Side-chain replacements in a nanobody modelled against a bacterial ester cyclase

A histidine on a helix of the target, a bacterial ester cyclase, sits at the centre of this site, with small and aliphatic side chains to one side and polar and acidic ones to the other. All structures and outcomes described here are model predictions, and none comes from an experiment.

Target sequence: MPEADNQAILIHFIEQIWNQGNFDDVESVVAPRYTIHRDPGDPWEGQTLDRETFKKRVLYSRTAFPDLRFIIEEVVAAAGKVAIGWYFTGTHRGDLPGVPASGQKINMPGLTIYYFNQGQISGHWQVIDRLGFLAQVGLLGNL

Starting nanobody sequence: EVQLVESGGGVVQPGGSLRLSCVASRINYELSVVAWYRQTPGNQRDWLATILQSGRKFYADSVKGRFTVSRDNAKNTVYLQMNSLRPEDTALYYCRDYYYGYWGQGTLVTVSS

The two are predicted to dock like this:
Amino acid sequence: MPEADNQAILIHFIEQIWNQGNFDDVESVVAPRYTIHRDPGDPWEGQTLDRETFKKRVLYSRTAFPDLRFIIEEVVAAAGKVAIGWYFTGTHRGDLPGVPASGQKINMPGLTIYYFNQGQISGHWQVIDRLGFLAQVGLLGNL
Amino acid sequence: EVQLVESGGGVVQPGGSLRLSCVASRINYELSVVAWYRQTPGNQRDWLATILQSGRKFYADSVKGRFTVSRDNAKNTVYLQMNSLRPEDTALYYCRDYYYGYWGQGTLVTVSS
């Protein structure tokens, strides 16, 4: 029951908050404290965010990629966590740290483990195909 | 292939009510995480409400207090009860099962004097 409900909450979260940019129910599905345990290259890595800062982080990504879409490909729910393997698509229209807007269509996989506390998402551990991203925006040779 | 089928649309006066239904086209497919959307011509689909298999519900601010999503798991059916309807609620209404990614074909709701 809790694992199945956590998975369902995560699917709703990905679709509404990330894919649609709809924040109406952030307070229902996102915990008051949201910890980014690992996310190399993320400006907020290692921080614990309140809900307002969490929204700012989502808006940061959606400004960089206004048409972003996460597609969930794999799901494992256990032990108060939901792990997803996902595929991202988006057009790179906004600046990121060290990566000026390129106009390129980006696609890349990633893997996120989401932590749950009492039916709310309380943080994540994430890796993404950052090398593939840099190659797609033409910055791979600057390593 | 599973398709979702919406029904219950129609013409209603401002202030009126309608109940929409969402069912799966095949007996062996249990509805899981179901969301309602609406769309007016030339616009993106707007999310309205989501109901989890557990019965937990979420609503968009624009419809909170007027619309109620519910489910009858014995009938494998999800409902959208729409009350206090306004002309701006006129739209094509869709259900979607998030777990399988399926959409319905939509049911038209027209709110007019």

Residues are numbered sequentially along each chain, without an antibody numbering scheme. The binder's Trp47, Thr50, Phe58 and Tyr98 surround that histidine, His12. The starting nanobody is initially the best design so far, and each candidate is made from, and compared with, whichever design holds that place.

The first candidate changes phenylalanine 58 to tyrosine and tyrosine 98 to arginine. Phe58, in CDR2, lies against the target's His12, Asp25, Ser28 and Val29; Tyr98, in CDR3, touches Ile11, His12 and Glu15 and hydrogen-bonds to Gln16. Predicted affinity falls sharply. No reliable pose emerges, and the effects of the two replacements cannot be separated.

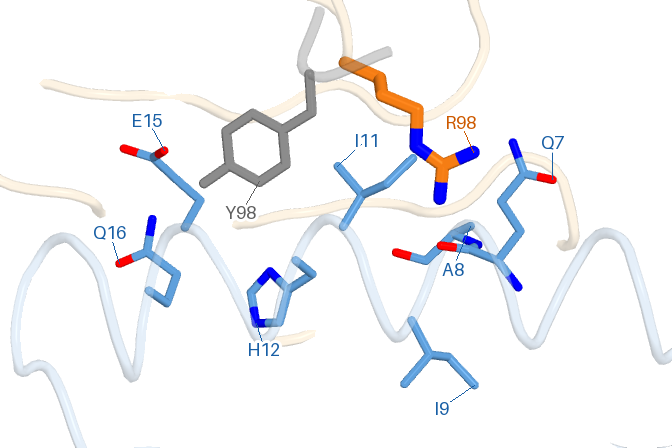
Tyrosine 98 to arginine, overlaid on the earlier pose near the target's His12, Glu15 and Gln16, with the old side chain gray, the new one orange and target residues blue. Each close-up shows one of several predicted models, with close polar atoms joined by dashes; the text follows the consensus of the predictions, so the two can differ.

The next candidate changes tyrosine 99 to tryptophan, at a CDR3 position that rests on the target's Ile11. This should make binding weaker. The model cannot place the binder with confidence; the larger ring may be hard to accommodate beside the helix.

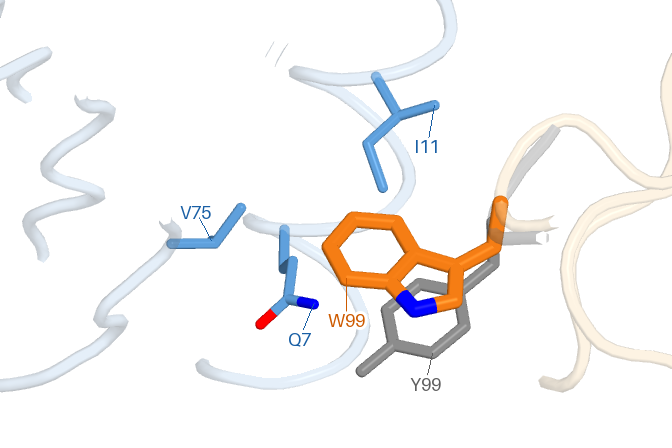
Tyrosine 99 to tryptophan, with the target's Gln7, Ile11 and Val75.

Valine 33 to isoleucine is then paired with tyrosine 99 to glutamate. Val33, in CDR1, touches the target's Ala8, and Tyr99 touches Ile11. One would expect this candidate to bind more tightly, and both replacements are carried forward. Ile33 reaches Ile11 as well as Ala8, while Glu99 makes no lasting contact. The added methyl group plausibly covers the hydrophobic patch better, although neither replacement is tested alone.

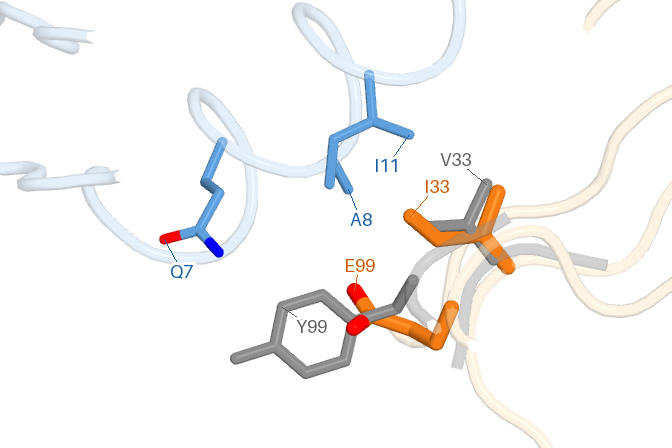
Valine 33 to isoleucine and tyrosine 99 to glutamate, with the target's Gln7, Ala8 and Ile11.

Tyrosine 98 to leucine removes the ring that spans the target's Ile11, His12 and Glu15 and bonds to Gln16. Predicted binding is stronger, and Leu98 is kept. The leucine touches only His12, so the contacts do not explain the gain. A compact nonpolar side chain may simply sit more easily here.

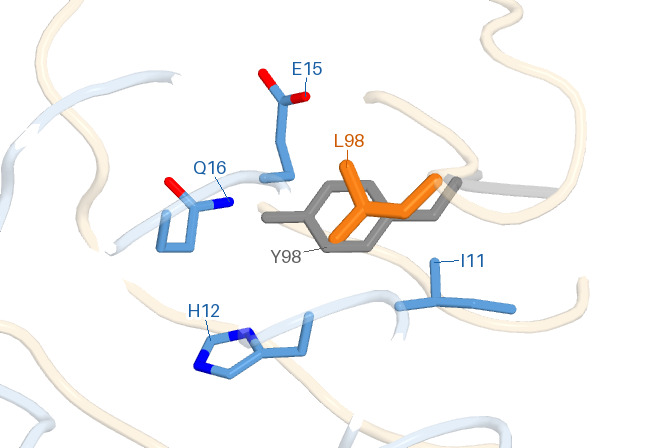
Tyrosine 98 to leucine, with the target's Ile11, His12, Glu15 and Gln16.

Arginine 56 to tyrosine alters a CDR2 residue that hydrogen-bonds to the target backbone at Ser28 and Gly119. The computed verdict is a greatly impaired binder. Its placement is uncertain, perhaps because a rigid, neutral ring cannot stand in for a flexible chain tipped with charged hydrogen-bond donors.

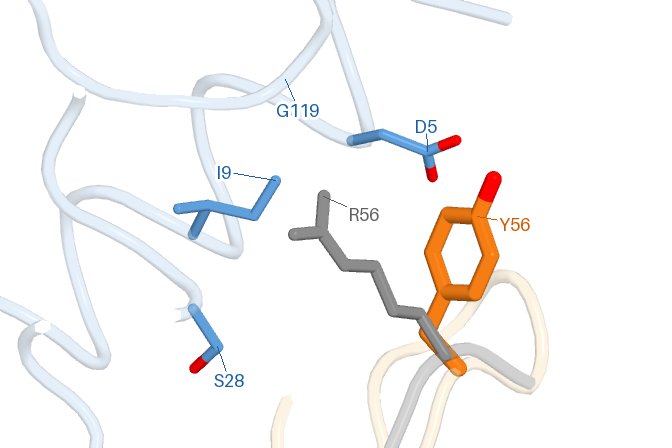
Arginine 56 to tyrosine, with the target's Asp5, Ile9, Ser28 and Gly119.

Another candidate combines phenylalanine 58 to leucine with arginine 96 to isoleucine. Phe58 covers the target surface from His12 to Val29, and Arg96, in CDR3, forms a salt bridge with Glu15 while lying near the like-charged Arg69. With these in place, the target is predicted to be engaged far less well. There is no dependable pose, and either the lost ring or the change at position 96 could be responsible.

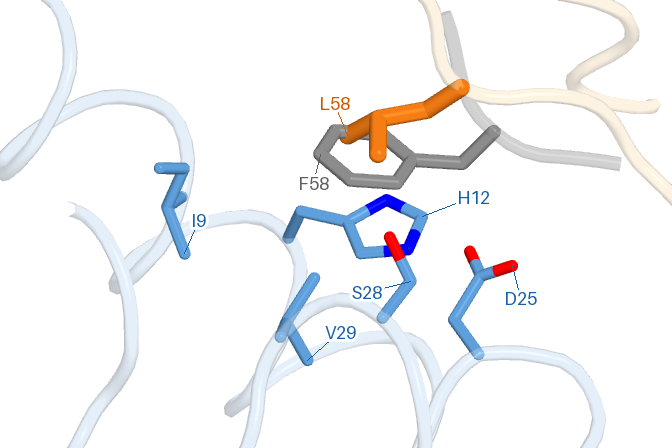
Phenylalanine 58 to leucine, with the target's His12, Asp25, Ser28 and Val29.

Arginine 96 to serine, on its own, removes the side chain that pairs with the target's Glu15. Predicted affinity holds about steady, and the design retains Arg96. Ser96 has no consistent contact, so the salt bridge seems dispensable, possibly because repulsion from Arg69 offsets it. This points tentatively to the lost ring as the problem in the preceding candidate.

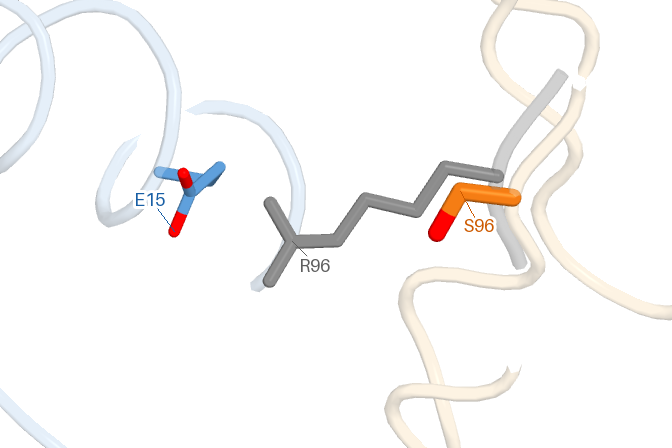
Arginine 96 to serine, with the target's Glu15.

Isoleucine 33 to methionine comes with arginine 56 to proline. Ile33 rests on the target's Ala8 and Ile11, and Arg56 bonds to its backbone. Together they should make binding much weaker. The model settles on no clear arrangement. Proline removes the arginine's donors and constrains the binder backbone, which may suffice, but methionine's share is unknown.

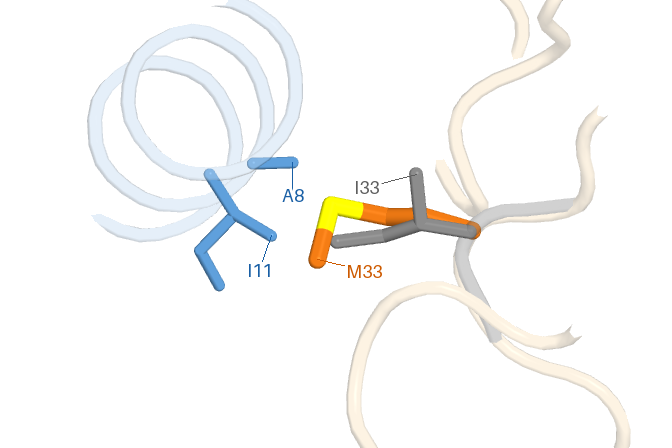
Isoleucine 33 to methionine, overlaid on the earlier pose beside the target's Ala8 and Ile11.

Isoleucine 33 to phenylalanine and leucine 52 to valine alter the CDR1 and CDR2 side chains that meet at the target's Ala8. One would expect this candidate to bind far more weakly than the best design so far. No trustworthy pose results. The ring could crowd the helix, or the shorter valine could leave a gap.

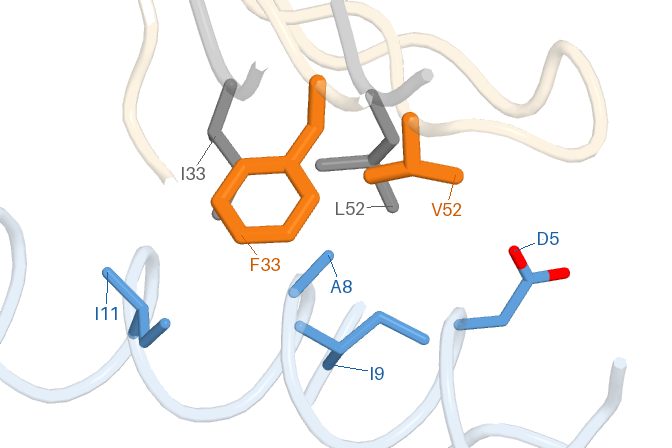
Isoleucine 33 to phenylalanine and leucine 52 to valine, with the target's Ala8, Ile9 and Ile11.

Arginine 56 to glycine deletes the side chain that reaches the target's Ser28 and Gly119. Computed binding is much lower, and the pose is unresolved. Glycine cannot introduce a side-chain clash, so the arginine probably contributes something of its own.

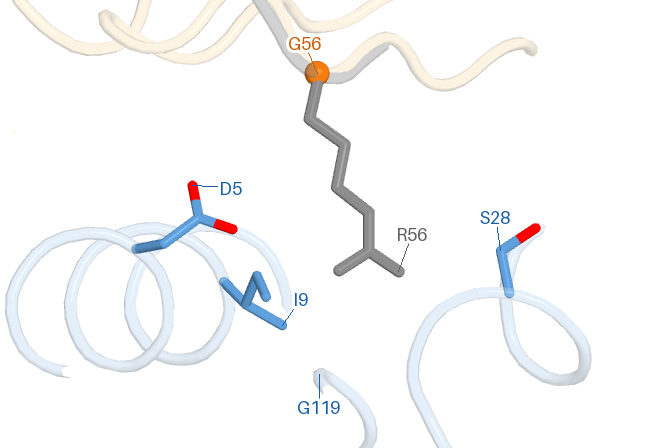
Arginine 56 to glycine, overlaid on the earlier pose near the target's Ser28 and Gly119.

Phenylalanine 58 to tyrosine now accompanies glutamate 99 to glutamine. Phe58 lies on the target's His12, Asp25, Ser28 and Val29, whereas Glu99 only grazes Gln7 and Ile11. The predicted verdict is an improved binder, and both replacements are kept. Each new residue has the same neighbours as the old, but the binder's Arg56 leaves the target backbone to form a salt bridge with Asp5 and, along with Leu52, gains contact with Ile9. That rearrangement may help, as may removing a negative charge near an acidic surface; neither replacement can be credited alone. Since Tyr58 is tolerated here, Arg98 is the likelier culprit in the first candidate.

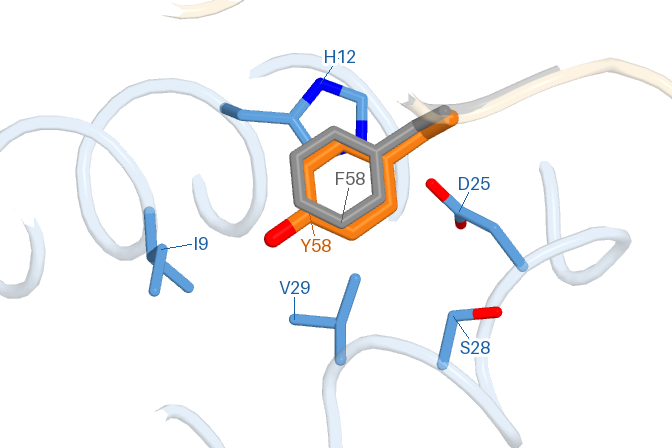
Phenylalanine 58 to tyrosine, with the target's His12, Asp25, Ser28 and Val29.

Serine 54 to isoleucine is combined with arginine 96 to histidine. Ser54, in CDR2, hydrogen-bonds to the target's Asp5, and Arg96 pairs with Glu15. This candidate is predicted to engage the target much less well. It yields no credible pose. Given that position 96 accepts serine, suspicion falls on the isoleucine, which puts nonpolar bulk beside a carboxylate, though histidine is not cleared.

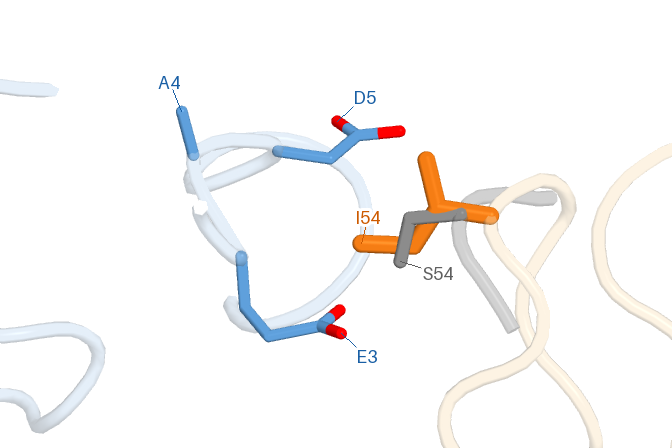
Serine 54 to isoleucine, with the target's Glu3, Ala4 and Asp5.

Tyrosine 58 to valine removes the ring lying across the target's His12, Asp25, Ser28 and Val29. Modelled affinity falls steeply, and the binder finds no definite position. Valine is probably too short to cover this surface.

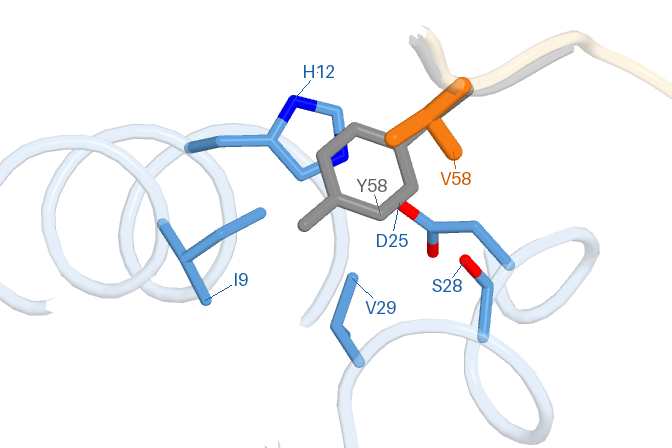
Tyrosine 58 to valine, with the target's His12, Asp25, Ser28 and Val29.

Tyrosine 58 to lysine exchanges the same ring, next to the target's Asp25, for a positive charge. This should make binding far weaker. The pose is again doubtful, suggesting that length and a complementary charge cannot replace a flat aromatic face.

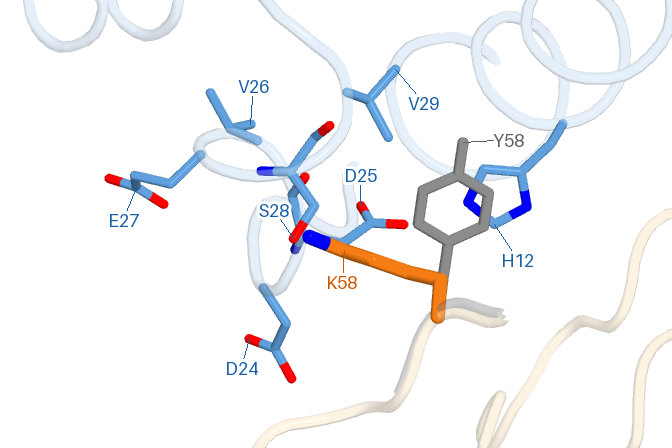
Tyrosine 58 to lysine, overlaid on the earlier pose near the target's His12, Asp24, Asp25 and Val29.

Arginine 56 to aspartate is paired with tyrosine 58 to arginine. Arg56 meets the target's Asp5 and Ile9, and Tyr58 covers the patch beside His12. One would expect much weaker binding. No convincing complex forms in the model. Aspartate could repel Asp5, and the ring is lost too, so either replacement may be enough.

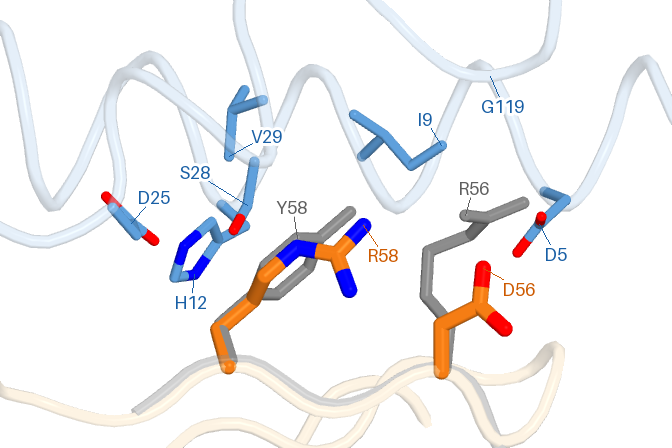
Arginine 56 to aspartate and tyrosine 58 to arginine, overlaid on the earlier pose near the target's Asp5, Ile9, His12 and Asp25.

Isoleucine 33 to tyrosine and serine 54 to tyrosine enlarge the residues that touch the target's Ala8 and Ile11 and bond to its Asp5, respectively. Predicted binding is far lower. The placement is unreliable, and one or both rings may be too large for the space along the helix.

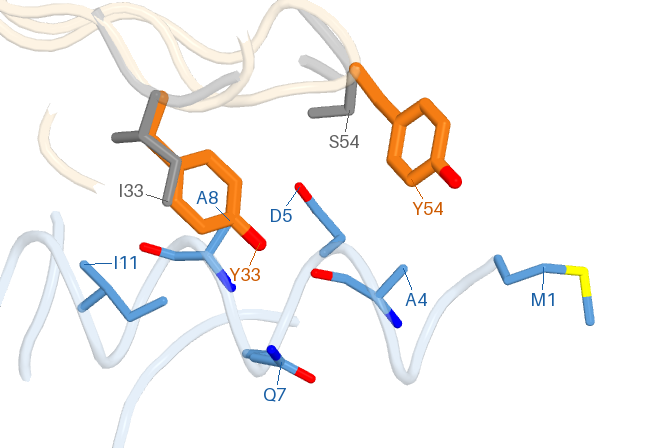
Isoleucine 33 to tyrosine and serine 54 to tyrosine, overlaid on the earlier pose near the target's Asp5, Ala8 and Ile11.

The best design overall carries valine 33 to isoleucine, phenylalanine 58 to tyrosine, tyrosine 98 to leucine and tyrosine 99 to glutamine. It is predicted to bind far better than the starting nanobody, through a confidently modelled interface in which Leu98 now rests on the target's Glu15.

Final nanobody sequence: EVQLVESGGGVVQPGGSLRLSCVASRINYELSIVAWYRQTPGNQRDWLATILQSGRKYYADSVKGRFTVSRDNAKNTVYLQMNSLRPEDTALYYCRDLQYGYWGQGTLVTVSS

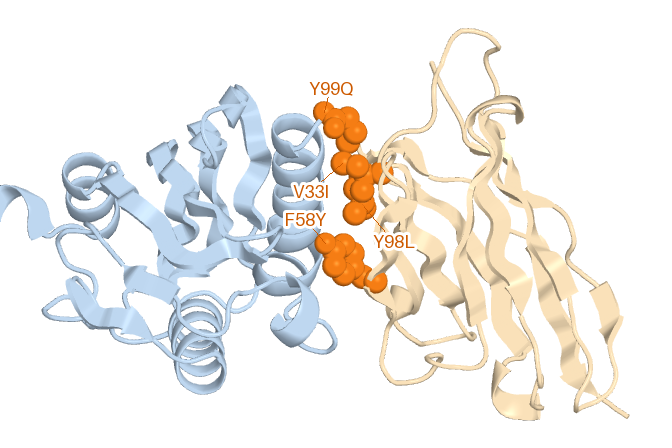
The final complex, with the target pale blue, the binder pale orange and the side chains that differ from the start as orange spheres.

For this target, the predictions most clearly favor an aromatic ring at binder position 58, over the target's His12, Asp25, Ser28 and Val29, and arginine at 56, within reach of Asp5 or the nearby backbone. They favor medium aliphatic side chains at 33, 52 and 98 along the helix and a small hydrogen-bonding residue at 54, although the evidence for 33, 52 and 54 comes only from paired replacements. Position 99 does well with glutamine and little contact, and the salt bridge from 96 appears optional. The binder's Tyr37, Trp47, Thr50 and Asp61 also contact the target, around His12, Gln16 and Asp24, but are never varied. The predictions argue against losing the ring at 58 or the arginine at 56, against tryptophan at 99 and, less certainly, against added bulk at 33 or 54 and arginine at 98.